The target was a DUF2520 domain-containing protein from Robiginitalea, and the sequence used may represent one domain of it. The site lay on its C-terminal helices and adjoining loops. The starting design was a 66-residue minibinder with two helices. All structures and binding outcomes described here were computed, and none came from an assay.

Target sequence: MIRILLIGSGNLAYRLSGALEQSKGVRLVGLRARDPEKLSGFPGAAPRSGLDEPAPDADICLLAVADRAIGDVAAGLKGSPALVVHCSGAQPLATLKGTSRHGVFYPLQTFSRDREVSLAGIPVLTEAGRPEDLALLNKLANAMGCSPQPANSDKRLALHLAAVFVNNFTNHMVYLGESVASGSGLDKDLLRPLLRETLAKLESLGPREAQTGPARRGDTATLAKHRELLRGKPAAAIYDQITESIISTYETEL

Starting binder sequence: MTKREQAAIYRRMQKRVARVLKRAKAAGGPDAPARIAKLRTMLRNLNDIRLQLEEDAEPEERRARQ

The predicted pose of the binder on its target:
């Protein structure tokens, strides 16, 4: 039985609390936040409290907080016998160096309160200062139905950067495409079947083989027409940079 | 990003396409005439985009100096 104290009130904390409640061999023994009123909608019966109250005994203190808050929250756990763990893709293990036992538990997924996402098979990047603590984090990931992936801080940062391209920048490209459609008086939802096919094709062919479009084909006449529609808009610079990257990637096939 | 900086993007693309054109002329083959024609069209259109960006940058730069 792994006893978990969960700290945080955001999207990740909310989804972790639900997954922990449903995991065998894991017990959520407390929920904590800077503002404990934000915990009222969280599942389960674990006691809610603020950061200044006495904490229950736990095997792992899981800090599902913003990166800038990790240091301050960890300082409040000085002297704890628990494994103190943050969930950041970008922050090093060393951010927790003031604690006696520390680690990282980074689920590679996007979370929101409005959409439940299965954790089954999700990679979790794990790191710890000691082999037995790493084994504990891997055991936690397995108990949650996740796929533990031991990785040091440098490799985790590299994967976090990759995830920003795959998830966050992809979302922004969709936002820009919808803005172009709406700006021309078109229904942006016309793009939904195209978005679904785009993702399906990436999975089956991979991105190098799946790439199409005027930059891929060297169709500079179409590039010029698009540039005119984007004239004076901030998106024009993004269009130009992405176009150059695609032409460069496929230079030998021109 | 300024329009001059965007024009520099197109200048880099022109240099890249010019290298590809040089290789296509050297390699030859049955598809070379069509490929060379396409690459020349690409260079012309990229140059036109760059020149338009440079022309658009001039009034903006005058306002910034005032």
């Amino acid at each position: 039985m792994i006893r978990i104290l969960l700290i945080g009130s955001g999207n990740l904390a909310y989804r972790l609390s639900g997954a922990l409640e449903q995991s065998k061999g894991v017990r959520l023994v407390g929920l904590r936040a800077r503002d404990p009123e934000k915990l009222s909608g969280f599942p389960g019966a674990a006691p809610r409290s603020g950061l200044d109250e006495p904490a229950p005994d736990a095997d792992i203190c899981l800090l599902a907080v913003a990166d800038r808050a990790i240091g301050d929250v960890a300082a409040g756990l000085k002297g704890s016998p628990a494994l103190v763990v943050h969930c950041s893709g970008a922050q090093p293990l060393a951010t927790l160096k003031g604690t006696s036992r520390h680690g990282v538990f980074y689920p590679l997924q996007t979370f929101s309160r409005d959409r439940e996402v299965s954790l089954a098979g999700i990679p979790v990047l794990t790191e710890a200062g000691r082999p037995e603590d790493l084994a504990l984090l891997n055991k936690l990931a397995n108990a949650m139905g996740c796929s533990p992936q031991p990785a040091n801080s440098d490799k985790r940062l590299a994967l976090h950067l990759a995830a920003v391209f795959v998830n966050n920048f992809t979302n922004h490209m969709v936002y820009l495409g919808e803005s172009v459609a709406s700006g021309s008086g078109l229904d942006k939802d016309l793009l939904r079947p195209l978005l679904r096919e785009t993702l399906a094709k990436l999975e089956s062919l991979g991105p190098r083989e799946a790439q199409t479009g005027p930059a891929r084909r060297g169709d500079t006449a179409t590039l010029a027409k698009h540039r005119e529609l984007l004239r004076g808009k901030p998106a024009a610079a993004i269009y130009d940079q992405i176009t150059e990257s695609i032409i460069s990637t496929y230079e030998t096939e021109l | 990003m300024t329009k001059r900086e965007q024009a520099a993007i197109y200048r880099r693309m022109q240099k890249r396409v010019a290298r590809v054109l040089k290789r296509a002329k050297a390699a030859g083959g049955p598809d070379a005439p069509a490929r060379i024609a396409k690459l020349r069209t690409m260079l012309r259109n990229l140059n036109d985009i760059r020149l338009q960006l440079e022309e658009d940058a001039e009034p903006e730069e005058r306002r910034a100096r005032q």

Throughout, residues numbered above 200 belong to the target and all others to the binder. Binder helix 1 faced a largely acidic stretch that included Asp240, Glu244 and Glu251, while helix 2 ran past Thr220, Ala224, Arg227 and Arg231. Each mutant was made from, and compared with, the best design so far, termed the reference.

Judged against the starting reference, Met1→Gln, Arg16→Lys, Val20→Arg and Thr41→Val together conferred diminished predicted binding. Met1 had rested on Ala237 and Gln241, and Val20 on Glu251 and Leu254, while Thr41 had only grazed Thr220. Arg16 had lain against Ile247, hydrogen-bonded to Ser248 and paired with Glu251. The mutant could not be placed reliably on the target, so its contacts were unknown and no single mutation could be blamed.

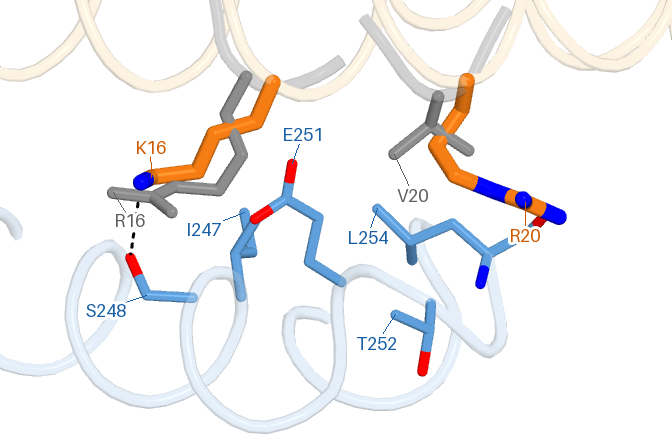
Arg16→Lys and Val20→Arg near target Ile247, Ser248, Glu251 and Leu254, with old side chains in gray, new ones in orange and target residues in blue. Throughout, dashed lines are the polar contacts of just the one model drawn; the discussion ignores those that don't recur across predictions.

The Val20→Gln mutation left predicted affinity about the same. The helix 1 glutamine hydrogen-bonded to Glu251 and lay against Thr252 instead of Leu254, while Arg23 lost its salt bridge to Glu251. These changes may have offset each other, and the mutation was not adopted.

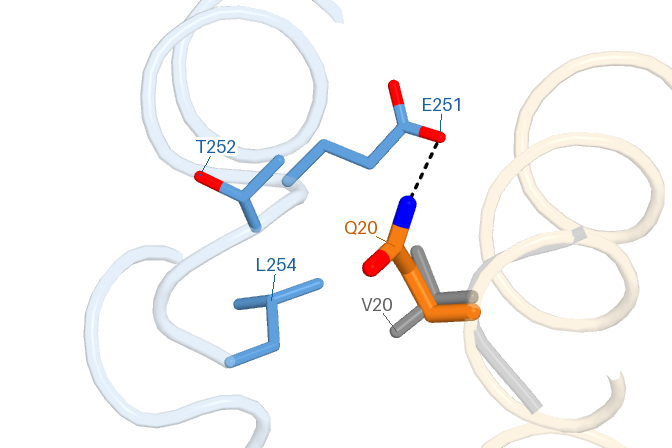
Val20→Gln beside target Glu251, Thr252 and Leu254.

For Tyr10→Ile, Arg12→Asn, Arg35→Leu and Ile49→Trp, the computed consequence for complex formation was a large loss. No dependable binding mode emerged. The mutations removed the hydroxyl that had bonded to Asp240, the charge that had paired with Glu244 and the arginine that had reached the Leu254 backbone. Tryptophan may also have been too bulky where Ile49 had met Ala224, but these effects could not be separated.

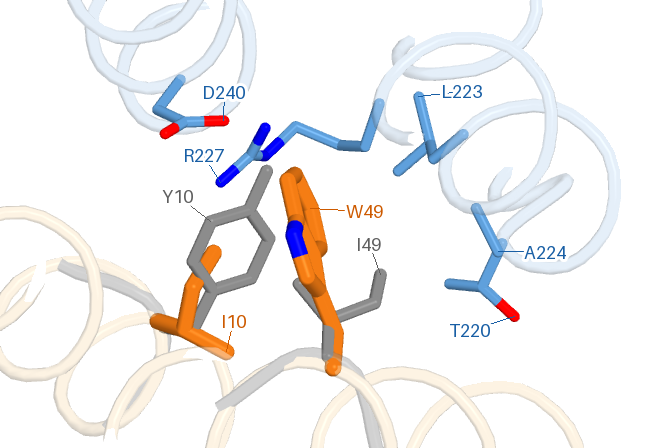
Tyr10→Ile and Ile49→Trp, overlaid on the reference pose, with target Thr220, Ala224, Arg227 and Asp240.

The mutant carrying Arg16→Lys, Arg19→His, Arg35→Ala and Asp56→Asn was seemingly a far weaker binder when modelled with the target. Its position was again uncertain. Arg16 and Arg19 had formed salt bridges with Glu251, Asp56 had paired with Arg231, and Arg35 had bonded to the Leu254 backbone. Histidine, alanine and asparagine are largely or wholly uncharged, so polar attraction may have weakened on both helices.

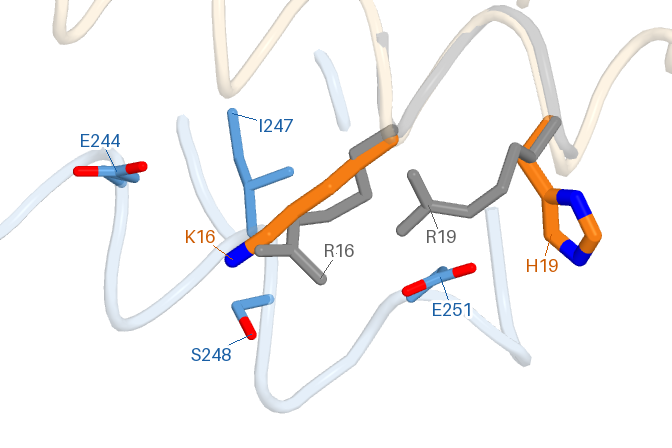
Arg16→Lys and Arg19→His, overlaid on the reference pose, with target Glu244, Ile247, Ser248 and Glu251.

Val20→Gln combined with Leu53→Ile was predicted to be affinity-enhancing, and this mutant became the reference. Gln20 again bonded to Glu251, and the Arg23 salt bridge was again lost. On helix 2, Ile53 leaned on Arg227 as leucine had. Because Val20→Gln alone had been neutral, the gain presumably came from isoleucine or from the pairing, although the contacts did not reveal why.

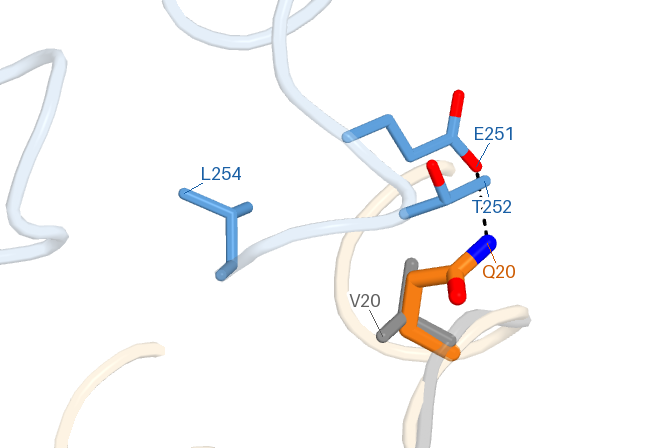
Val20→Gln, from the double mutant, with target Glu251, Thr252 and Leu254.

What Asn45→Asp did to predicted binding was improve it, and the mutation was carried forward. This helix 2 residue kept its packing and hydrogen bond with Thr220 and added a hydrogen bond to the Ala221 backbone. A carboxylate is a good acceptor for the exposed backbone amides near the start of a helix, which plausibly explained the gain.

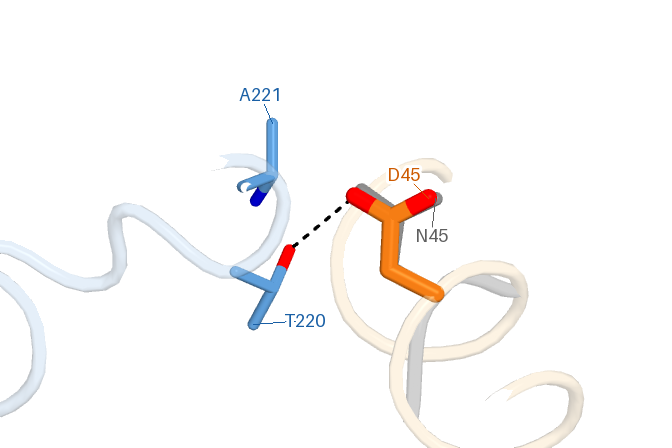
Asn45→Asp beside target Thr220 and Ala221.

Relative to that reference, Lys3→Tyr, Ala8→Asp, Arg16→Lys and Pro59→Ile conferred improved predicted binding, and all were retained. Lys16 formed a salt bridge with Glu244 in place of the arginine's bonds to Ser248 and Glu251, while still lying against both. Tyr3 brushed Gly232, positions 8 and 59 stayed clear of the target, and Glu55 gained a salt bridge to Arg231. No mutation could be credited individually, but lysine at 16, present in earlier unfavorable mutants, was evidently tolerated in this setting.

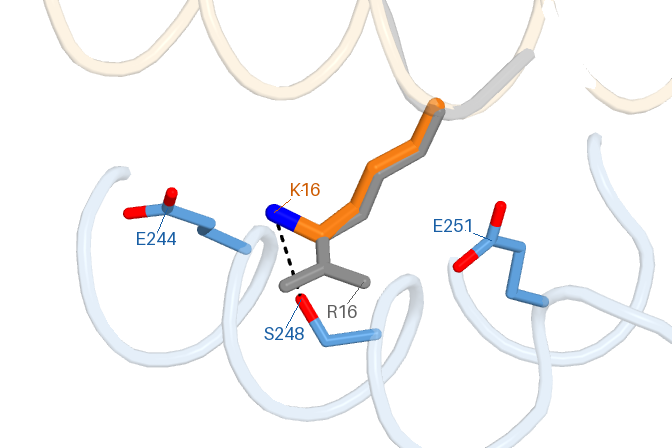
Arg16→Lys with target Glu244, Ser248 and Glu251.

The Gln6→Asn and Thr41→Leu mutations compromised predicted affinity. The shorter amide at position 6 on helix 1 hydrogen-bonded to Asp240 instead of Arg227, and Met1 lost contact with Ala237. Leu41, like threonine, scarcely reached Thr220. Loss of the link to Arg227 was a plausible cause, though it was not isolated.

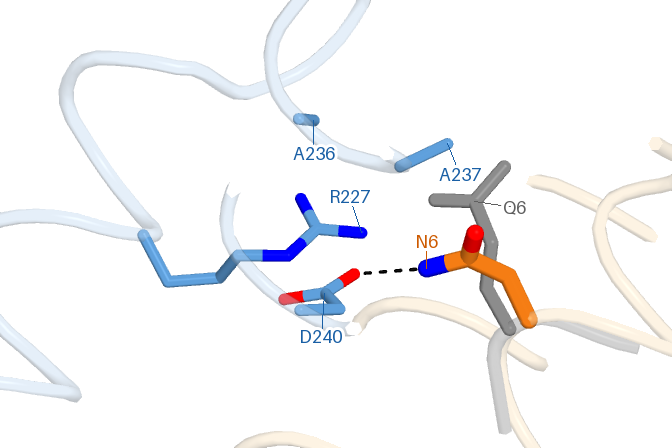
Gln6→Asn with target Arg227, Ala237 and Asp240.

For Met1→His, the modelled consequence for binding was a loss. The flexible methionine in the N-terminal loop had lain across Ala237 and Gln241, whereas histidine made no lasting contact. Gln6 also lost its hydrogen bond to Arg227, suggesting that methionine helped to seat this end of the binder.

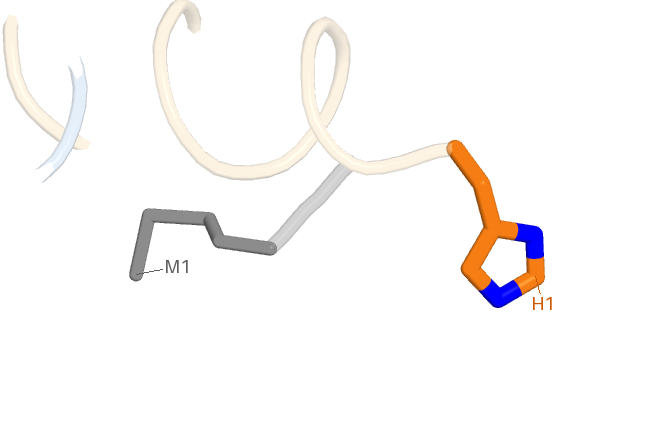
Met1→His, with the reference binder overlaid on the mutant's pose and no target residue near enough to be drawn.

Modelled in complex, the Arg12→Leu, Met13→Ala, Lys16→His and Arg35→Lys mutant appeared to be a much weaker binder. Leu12 still touched Glu244 but could not pair with its charge. Ala13 gave up most of the methionine's packing against Thr243, Glu244 and Ile247. His16 exchanged the Glu244 salt bridge for hydrogen bonds to Glu244, Ser248 and Glu251. Lys35 no longer bonded to the Leu254 backbone, nor Asp45 to that of Ala221. The new hydrogen bonds apparently could not compensate for the lost charge pairs and nonpolar surface.

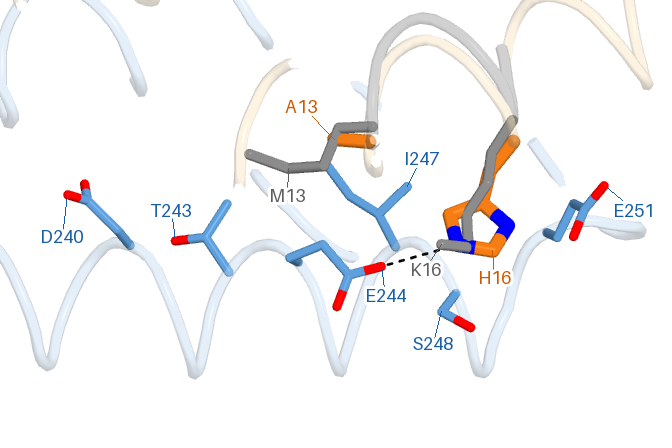
Lys16→His and Met13→Ala with target Thr243, Glu244, Ile247, Ser248 and Glu251.

Gln6→Ser, Arg35→Lys, Gln52→Met and Ile53→Ala were together computed to be strongly affinity-reducing. Ser6 turned from Arg227 to Asp240, Lys35 lost the target, and Ala53 was too small to cover Arg227 as isoleucine had. Met52 lay along Arg227, Glu228 and Arg231 but lacked the glutamine's hydrogen bond to Glu228. Tyr3 gained a bond to the Gly232 backbone, and Lys16 paired with Glu251 as Arg19 ceased to. A loosened hold on Arg227 from both helices may have contributed to the loss.

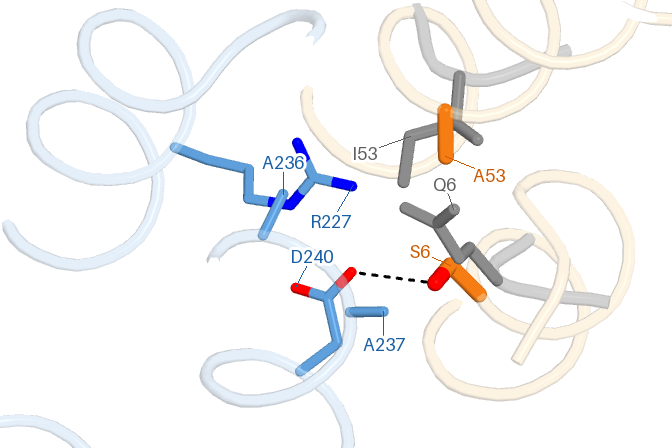
Gln6→Ser and Ile53→Ala with target Arg227, Ala237 and Asp240.

The predicted effect of Gln20→Val, Met42→Gln, Gln52→Asp and Ile53→Leu was to reduce binding sharply. Positions 20 and 53 reverted to their starting residues, undoing an earlier favorable pair and removing the Gln20 bond to Glu251. On helix 2, Gln42 bonded to the Gly218 backbone but lost the methionine's contact with Leu254. Asp52 paired with Arg231 yet sat close to Glu228, where repulsion probably replaced a hydrogen bond. The links from Lys38 to the Arg217 backbone and from Glu55 to Arg231 also disappeared.

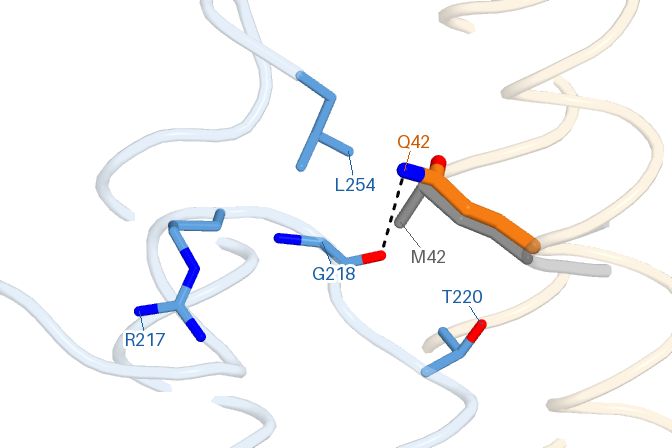
Met42→Gln with target Arg217, Gly218, Thr220 and Leu254.

Judged against the reference, Lys16→Arg, Gln20→Ala, Gln52→Glu and Asp56→Glu conferred weaker predicted binding. Arg16 returned to bonding with Ser248 and Glu251, and Ala20 touched Leu254 but could not bond to Glu251. Glu52, like aspartate before it, paired with Arg231 while bringing a negative charge near Glu228. Glu56 kept the salt bridge to Arg231, but Glu55 lost its own. Both acids at 52 thus accompanied losses, consistent with repulsion, although neither was tested alone.

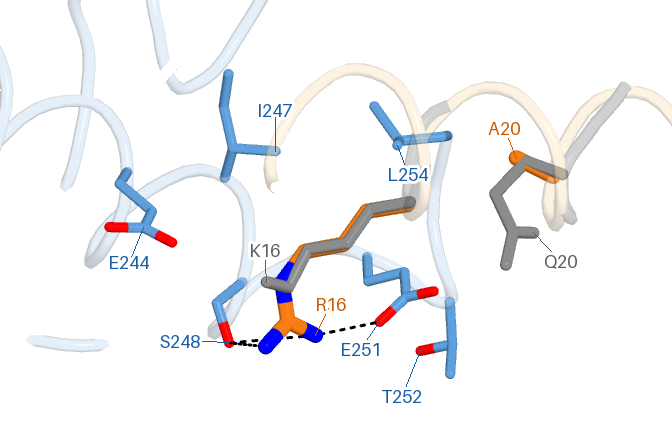
Lys16→Arg and Gln20→Ala with target Glu244, Ser248, Glu251 and Leu254.

The Lys38→Thr mutation lowered predicted affinity. Lysine had extended from helix 2 to hydrogen-bond with the Arg217 backbone, whereas threonine made no persistent contact. The position appeared to need a long hydrogen-bond donor.

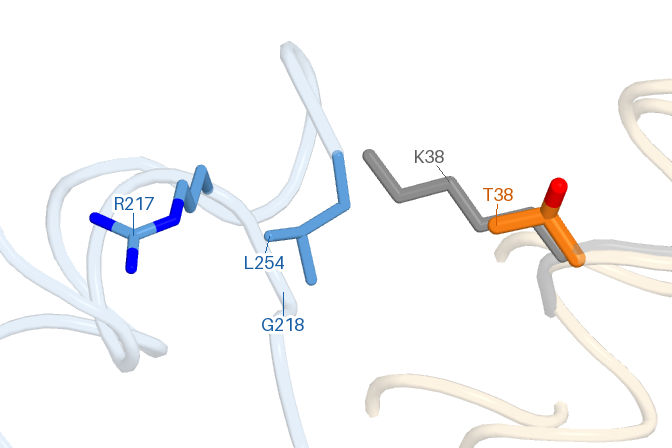
Lys38→Thr with target Arg217, Gly218 and Leu254.

For Tyr10→Ile, the predicted consequence for complex formation was a large loss. The helix 1 tyrosine had both lain against Asp240 and hydrogen-bonded to it, whereas isoleucine hardly reached it. Met13 gained contact with Asp240, but Arg12 lost its salt bridge to Glu244 and Ile49 its contact with Arg227. Tyrosine therefore seemed to support the surrounding interface, and its removal may have contributed to the earlier loss that included this mutation.

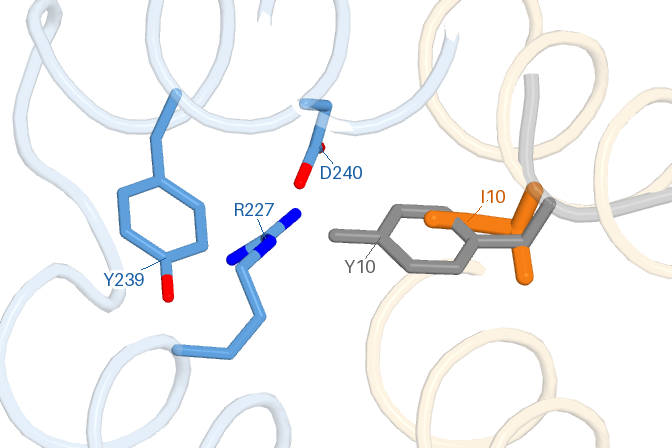
Tyr10→Ile with target Arg227, Tyr239 and Asp240.

The best design overall carried Lys3→Tyr, Ala8→Asp, Arg16→Lys, Val20→Gln, Asn45→Asp, Leu53→Ile and Pro59→Ile. It was predicted to bind far better than the starting design, with a confidently modelled interface.

Final binder sequence: MTYREQADIYRRMQKKVARQLKRAKAAGGPDAPARIAKLRTMLRDLNDIRLQIEEDAEIEERRARQ

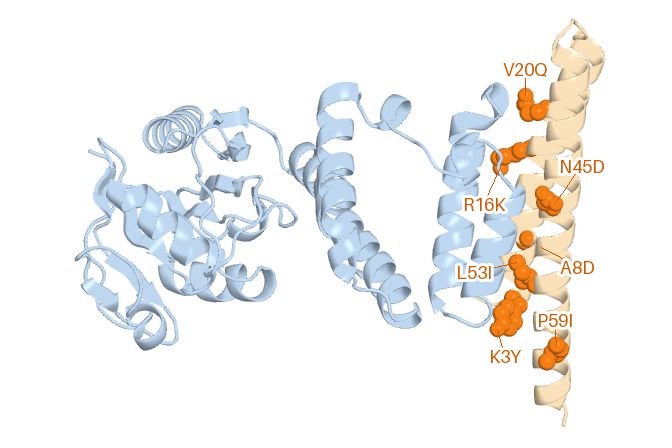
The final complex, with the target in pale blue, the binder in pale orange and side chains that differ from the start as orange spheres.

The predictions favored a binder that met the target's charges and exposed backbone with side chains of suitable reach. Single mutations gave the clearest support to tyrosine at 10 against Asp240, aspartate at 45 beside Thr220 and Ala221, lysine at 38 reaching the Arg217 backbone, and methionine at 1 over Ala237 and Gln241. Combined mutations suggested, less firmly, basic residues at 12, 16 and 19 facing Glu244 and Glu251, arginine at 35 for the Leu254 backbone, and glutamine at 6 and 52 for Arg227 and Glu228. The favored models also placed nonpolar side chains at 13, 42 and 49, isoleucine at 53 together with glutamine at 20, and acids at 55 and 56 toward Arg231. The predictions disfavored replacing Tyr10 or Lys38 with short branched residues, or Met1 with histidine. More tentatively, they argued against shortening positions 6, 13 or 53, neutralizing the salt bridges, or placing an acid at 52 beside Glu228.